Side-chain substitutions in a minibinder against KLTH0E05720p

A histidine sat at the heart of the binding site on KLTH0E05720p, a protein from Lachancea. A 65-residue minibinder laid its own strand alongside the one bearing this histidine, while its first helix covered the neighboring sheet. All structures and binding outcomes described here came from a predictive model, and none was measured.

Target sequence: MIPLGEFREQLQALIPVLQLWPKCLSVHASLNGEALIGLAEHPTLAFYTYEFEIGYSQTYQEPRLIFKIWEATTEQGAELQRPCFPADLSRLMNVQDFSIGLDHLHEARKDSWFSVHACDTSHIVGSVKHHYLKRWASVYLSLFDPCFSNTYLFVDDV

Starting binder: NREERRARRLARIVVNRLKRLEEEGGGEYKIFLSPYMRKILKKYAPEVKKEDPEAYEIIEKVLSR

Modelled complex:
Amino acid sequence: MIPLGEFREQLQALIPVLQLWPKCLSVHASLNGEALIGLAEHPTLAFYTYEFEIGYSQTYQEPRLIFKIWEATTEQGAELQRPCFPADLSRLMNVQDFSIGLDHLHEARKDSWFSVHACDTSHIVGSVKHHYLKRWASVYLSLFDPCFSNTYLFVDDV
Amino acid sequence: NREERRARRLARIVVNRLKRLEEEGGGEYKIFLSPYMRKILKKYAPEVKKEDPEAYEIIEKVLSR
């Protein structure tokens, strides 16, 4: 658990960590500090891109992760980006430690997003507030790139 | 060559996201480019100016920040 005020502060502090992530393309931080949208390329499959959102669940007092997968295709000589909803996510990512569902989160956009739960998150992240979101990100963002947790480990242990 | 095509593809992905944010109320987000993406957008901005002047204006706003 982490209070919303602490989440906002730590989400702001996560931005430079994400900018050190080699697969990160851009980060879009909401002005109210309660959400962050990141774009990252797939670590090995060149035509796939992740769009992910780190938000906050008031109900559970914890960070929330949702994502979309974009596939680059060529149609009539033009390159397009299309949402991708593969039936078997294990072809794209290591889902072993995660429970992933498909939800409709943005009714105005009429989009579907995957929602993520890590098995045993409370055990792995713990209740210590110091560096909570960095520890959370090292677990959850490894879904998109196994090397992300290595990047976190090299950044700072203070 | 492959690396140039990849760089252009990634730039297009980011520019398209930036355009969507502008259309949806672009004042609601602060935008942080990775160092790699900043380099790519600087390199390809003159080409974008010819092909998509609206996208070029968005790139220049983001790069000046």

Each mutant was made from, and compared with, the working design, meaning the best binder so far.

1. The first substitution was isoleucine 31 to leucine, where the binder's strand rested against target His28. The mutant was predicted to bind less tightly than the working design. Leucine still touched His28, so the contacts offered little explanation, though isoleucine's β-branched shape may have suited a strand better.

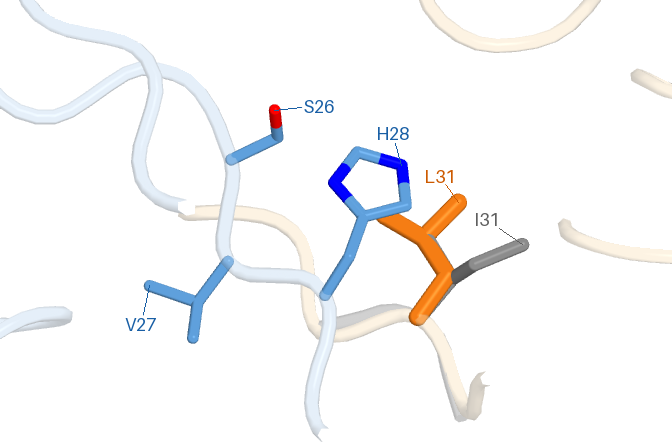
Isoleucine 31 (gray) to leucine (orange), with target Ser26, Val27 and His28 (blue). In every panel, a dashed line is a polar contact in that particular model; only those that persist from model to model count as bonds in the text.

2. Next came leucine 33 to glutamine, at a strand position whose backbone hydrogen-bonded to target Gln19. The modelled association was far weaker than in the working design. No reliable binding arrangement emerged, leaving the cause uncertain; leucine may have helped hold the binder's own strand in place.

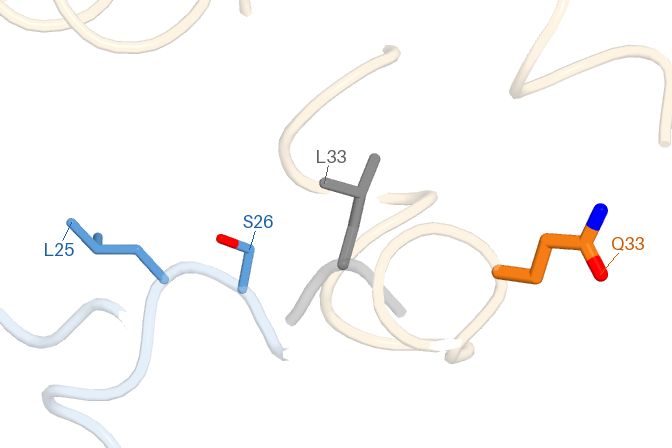
Leucine 33 to glutamine, superimposed on the earlier design's pose, with target Leu25 and Ser26.

3. This mutant combined glycine 25 to threonine with phenylalanine 32 to tyrosine. Gly25, in the first helix, had no lasting target contact; Phe32 touched target Ile15 and paired its backbone with Val27. Calculations indicated that the pair favored complex formation, and the mutant became the working design. Thr25 stayed clear of the target, while Tyr32 added side-chain contact with Gln19 and Val27. Broader coverage may have helped, but neither substitution was tested alone.

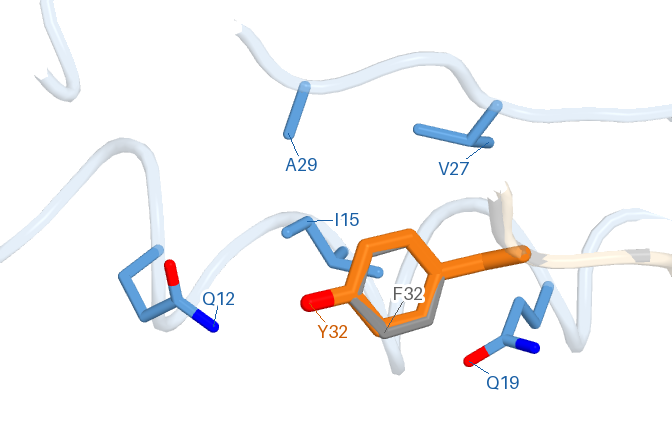
Phenylalanine 32 to tyrosine, with target Ile15, Gln19 and Val27.

4. Arginine 17 to aspartate accompanied leucine 33 to isoleucine. From the first helix, Arg17 touched target Leu39 and Trp70 and formed a salt bridge with Glu51; Leu33 bonded to target Gln19. The complex was predicted to be much looser. Aspartate put negative charge beside Glu51, Ile33 lost the Gln19 bond, and the binder shifted. Repulsion was a plausible cause, though either substitution could have contributed.

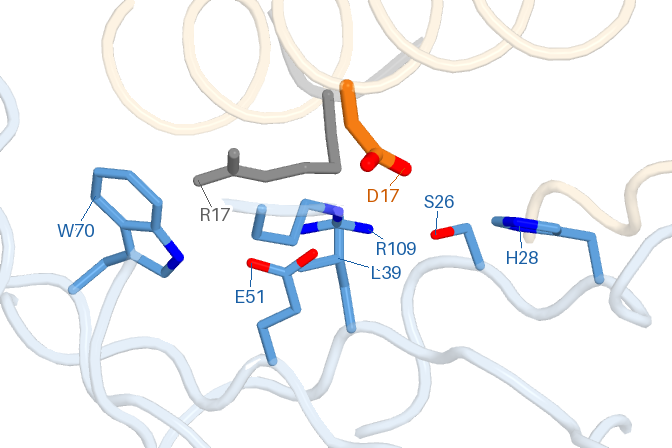
Arginine 17 to aspartate, with target Leu39, Glu51, Trp70 and Arg109.

5. Leucine 10 to phenylalanine altered a first-helix residue lying against target Leu25 and Glu41. The computed association was weaker than in the working design. The ring kept both partners, while binder Arg17 lost target Trp70. The extra bulk may have disturbed how the helix sat.

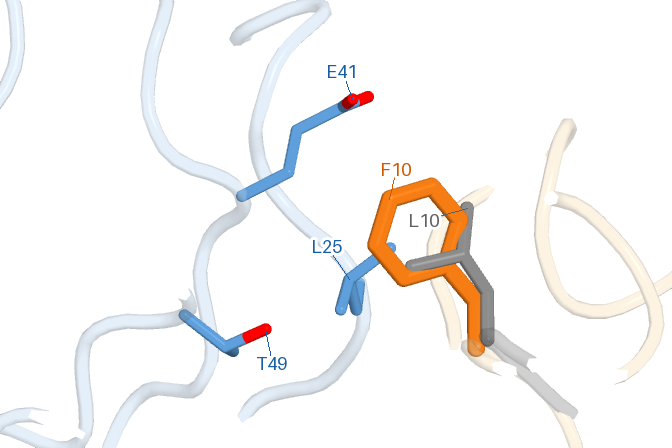
Leucine 10 to phenylalanine, with target Leu25, Glu41 and Thr49.

6. Serine 34 to methionine fell in the loop after the binder's strand, where serine hydrogen-bonded to the backbone of target Cys24 and Leu25. In the calculations, it strongly disfavored complex formation. Methionine touched more of the target and kept the backbone pairing with Leu25, but serine's other hydrogen bonds vanished. Added nonpolar surface apparently could not replace a well-placed hydroxyl.

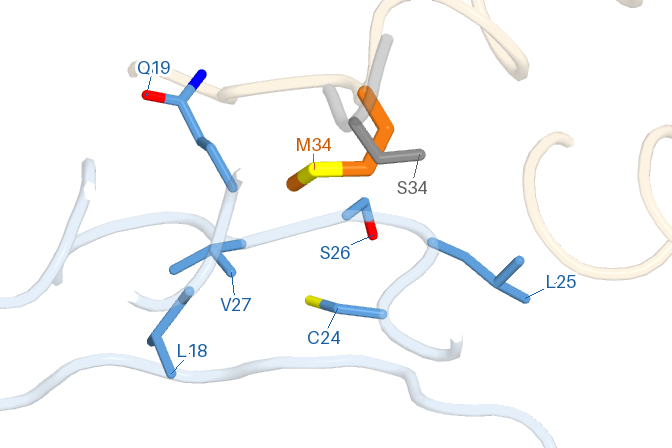
Serine 34 to methionine, with target Gln19, Cys24, Leu25 and Ser26.

7. Arginine 9 to leucine was paired with leucine 33 to glycine. Arg9, in the first helix, bonded to the target's Ala46 backbone, formed a salt bridge with Glu79 and touched Phe47 and Ala72; Leu33 bonded to target Gln19. The mutant was predicted to bind far less tightly. Leu9 retained only the nonpolar contacts, and Gly33 kept its backbone bond. Lost polar interactions, a more flexible strand or both could have been responsible.

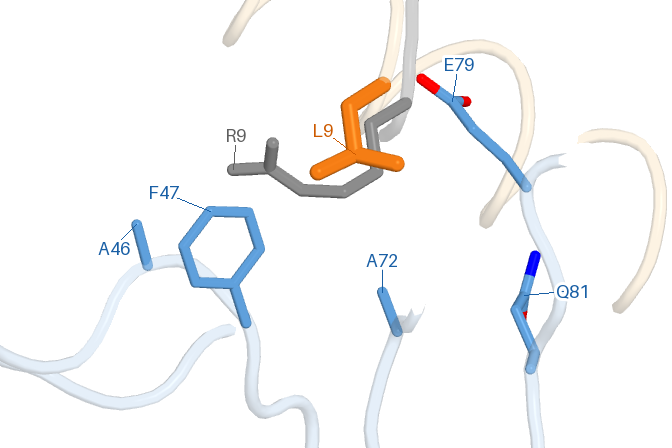
Arginine 9 to leucine, with target Ala46, Phe47, Ala72 and Glu79.

8. Leucine 10 to isoleucine came with isoleucine 31 to tryptophan. The original residues touched target Leu25 and Glu41, and target His28, respectively. The modelled association was much weaker. No dependable docked structure was obtained, so the effects of β-branching in the helix and a bulky ring on the strand could not be separated.

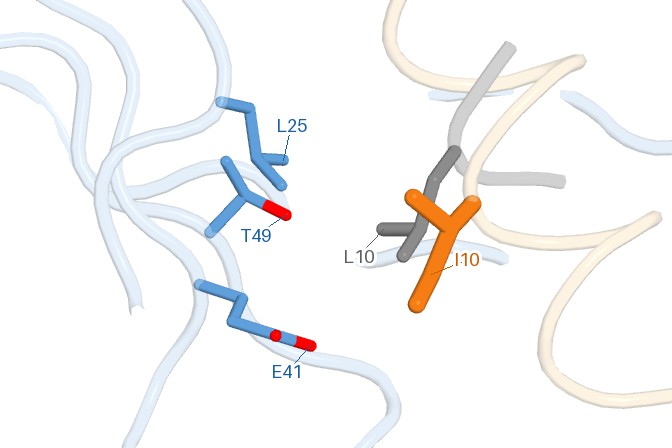
Leucine 10 to isoleucine, with target Leu25, Glu41 and Thr49.

9. Lysine 30 to tryptophan and tyrosine 32 to histidine both lay in the binder's strand. Lys30 paired its backbone with target Ala29; Tyr32 touched target Ile15, Gln19 and Val27. Calculations indicated that the pair disfavored complex formation. Trp30 lost its pairing and only grazed the target, while His32 no longer reached Gln19. Either loss might have loosened the strand.

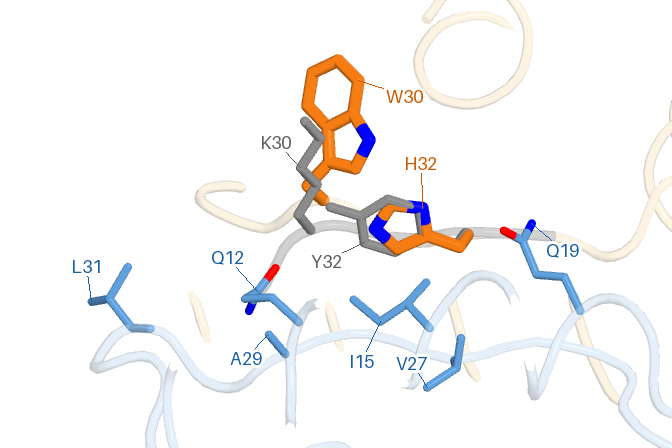
Lysine 30 to tryptophan and tyrosine 32 to histidine, with target Ile15, Gln19, Val27 and Ala29.

10. Isoleucine 13 to alanine shortened a first-helix side chain that touched target Gln81. The mutant was predicted to bind more tightly and became the working design. Alanine still touched Gln81, and binder Arg17 lost target Trp70, so the contacts did not explain the gain. Alanine's preference for helices may have contributed.

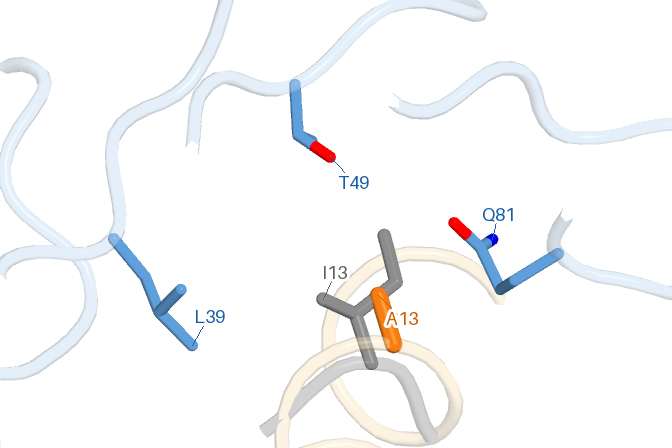
Isoleucine 13 to alanine, with target Leu39, Thr49 and Gln81.

11. Arginine 17 to phenylalanine replaced a residue that touched target Leu39 and formed a salt bridge with Glu51, close to the like-charged Arg109. The computed association was far weaker. The ring added contact with target His28 and Ile37 but could form no salt bridge, and binder Glu28 lost its backbone bond to target Leu31. As with aspartate, the result suggested that a long, basic side chain suited this spot.

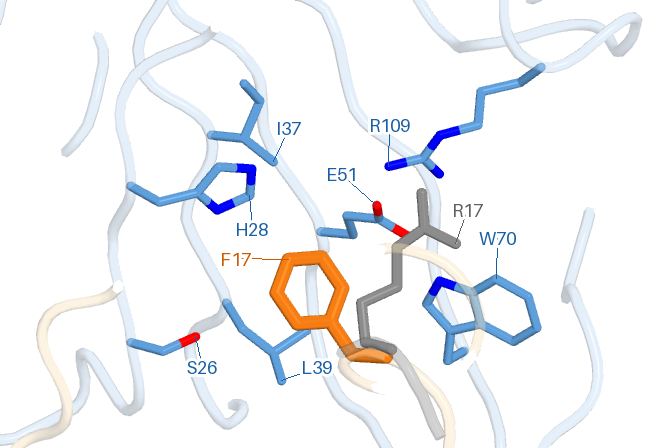
Arginine 17 to phenylalanine, with target His28, Ile37, Leu39 and Glu51.

12. Lysine 30 to leucine changed the strand residue whose backbone paired with target Ala29. The calculations found it roughly neutral toward complex formation, and Lys30 was retained. Leucine preserved the pairing and added contact with target Leu31, suggesting that the backbone bond mattered more than nonpolar contact here.

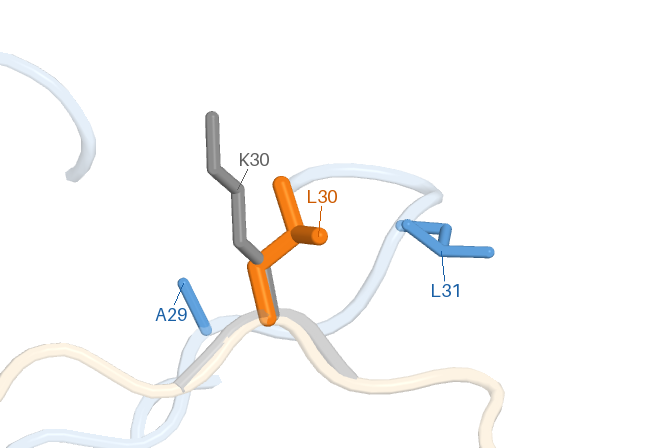
Lysine 30 to leucine, with target Ala29 and Leu31.

13. Asparagine 16 to arginine was combined with arginine 17 to phenylalanine. In the first helix, Asn16 had no persistent target contact, while Arg17 paired with target Glu51. The complex was predicted to be much looser. Arg16 took over the salt bridge and touched target Trp70, but binder Glu28 again lost its backbone bond to target Leu31. Moving the charge along the helix apparently could not compensate for phenylalanine at position 17.

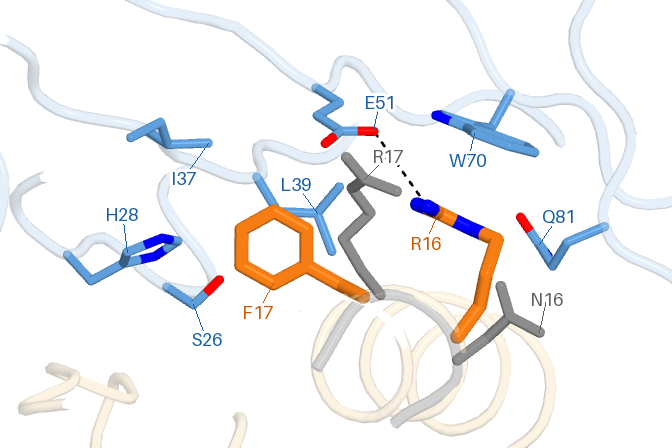
Asparagine 16 to arginine and arginine 17 to phenylalanine, with target His28, Leu39, Glu51 and Trp70.

14. Tyrosine 32 to glutamine removed the binder's ring lying against target Ile15 and Val27. The modelled association was weaker. Glutamine kept the backbone pairing with Val27 but lost the side-chain contacts, implying that this nonpolar patch was better covered by a large aromatic residue.

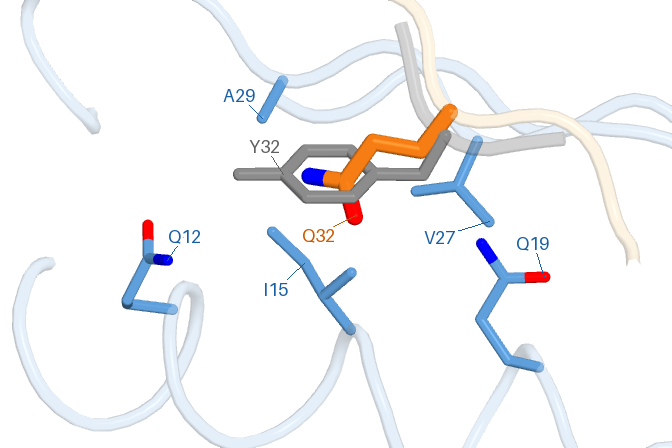
Tyrosine 32 to glutamine, with target Ile15, Gln19 and Val27.

15. Leucine 10 to tyrosine returned to the helix position beside target Leu25 and Glu41. Calculations indicated that it strongly disfavored complex formation. Tyrosine kept both partners and even hydrogen-bonded to Glu41, so the contacts did not account for the loss. Like phenylalanine, it may have been too bulky.

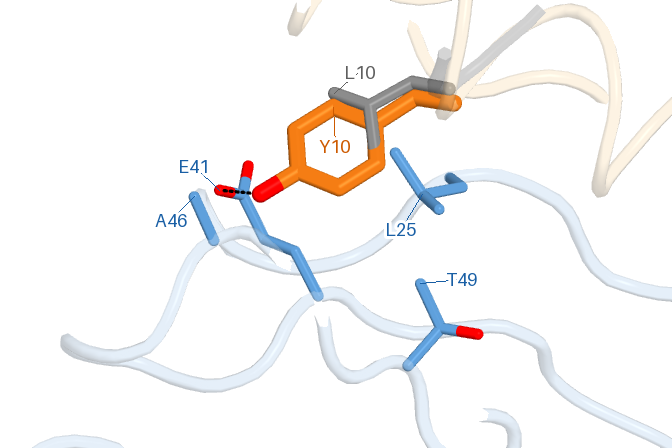
Leucine 10 to tyrosine, with target Leu25, Glu41 and Ala46.

16. Valine 14 to glutamine altered a first-helix residue touching target Leu25. The mutant was predicted to bind more tightly and became the working design. Glutamine exchanged that contact for a hydrogen bond to target Ser26. Binder Arg17 gained a bond to target Thr49, and binder Arg20 a salt bridge with target Glu51, although binder Arg6 lost its bridge to target Glu41. The longer, polar side chain probably helped reseat the helix.

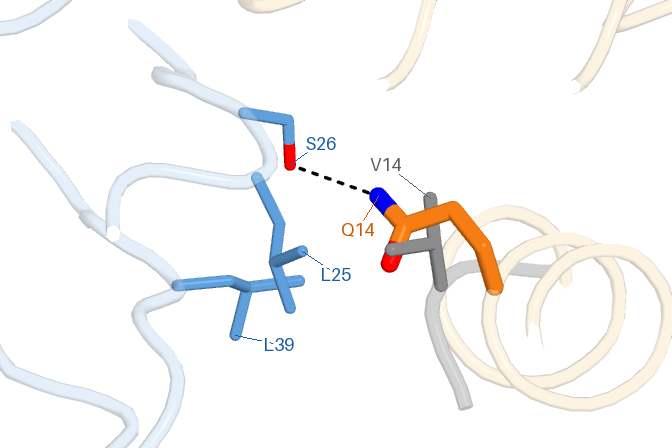
Valine 14 to glutamine, with target Leu25, Ser26 and Leu39.

17. Leucine 33 to serine shortened the strand residue whose backbone bonded to target Gln19. The computed association was far weaker. That bond survived, but binder Leu21 lost contact with target Ile37 and Leu39. This distant change fitted the idea that Leu33 supported the binder's own shape.

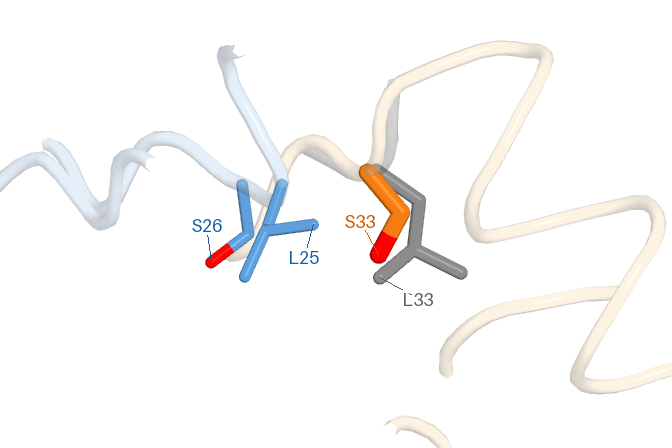
Leucine 33 to serine, with target Leu25 and Ser26.

18. Tyrosine 29 to serine accompanied leucine 33 to tyrosine. From the binder's strand, Tyr29 covered target His28, Ala29, Ser30, Ala35 and Ile37, while Leu33 bonded to target Gln19. In the calculations, the pair strongly disfavored complex formation. Ser29 scarcely reached the target, Tyr33 kept the bond and touched target Ser26, and the binder shifted, breaking the bond from its Gln14 to Ser26. Losing the broad ring contact probably hurt, but replacing Leu33 could also have been responsible.

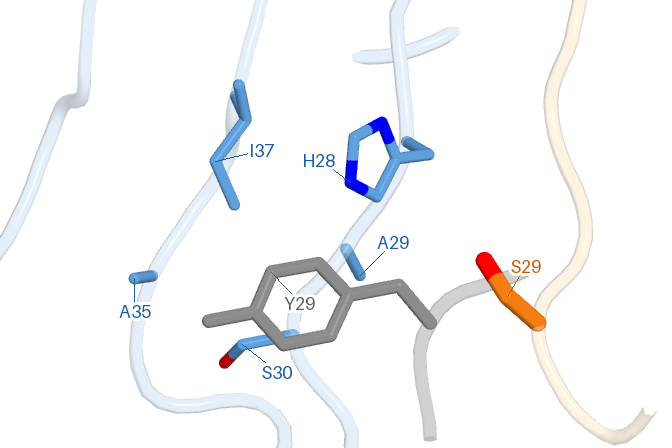
Tyrosine 29 to serine, with target His28, Ala29, Ser30, Ala35 and Ile37.

The best design overall was mutant 16, carrying Ala13, Gln14, Thr25 and Tyr32. It was predicted to bind far better than the starting binder, and its interface was modelled with confidence.

Final binder: NREERRARRLARAQVNRLKRLEEETGGEYKIYLSPYMRKILKKYAPEVKKEDPEAYEIIEKVLSR

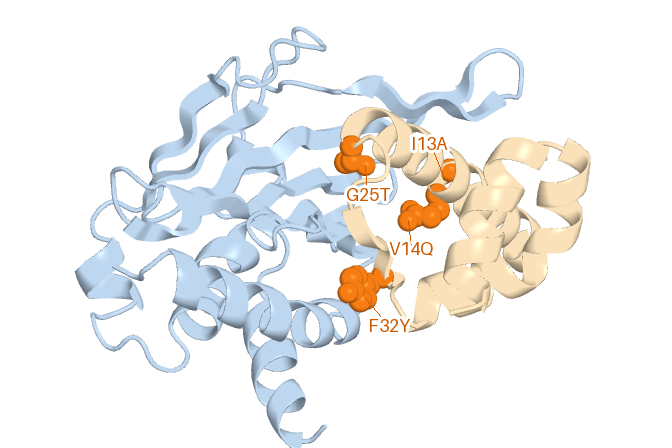
The final complex, with the target pale blue, the binder pale orange and side chains that differ from the start as orange spheres.

The predictions favored a binder whose strand and adjoining loops paired with the target's backbone at Leu25, Val27, Ala29 and Leu31. Along that stretch they favored binder Ile31 against target His28, a large aromatic at position 32 over target Ile15 and Val27, and a small hydroxyl at position 34 for the target's Cys24 and Leu25 backbone. Binder Tyr29 and Leu21 supplied broad contact around target His28 and Ile37. Position 30 tolerated lysine or leucine, whereas every mutant lacking Leu33 fared far worse.

On the first helix, the predictions favored leucine at position 10, alanine at 13, glutamine at 14 to reach target Ser26, and arginine at 17. In the final model Arg17 bonded to target Thr49, while binder Arg20 paired with target Glu51. The changes to avoid were rings at positions 10 and 17, methionine at 34 and replacement of Leu33, and probably also negative charge at 17 or loss of Arg9 or Tyr29, which were tested only alongside other substitutions.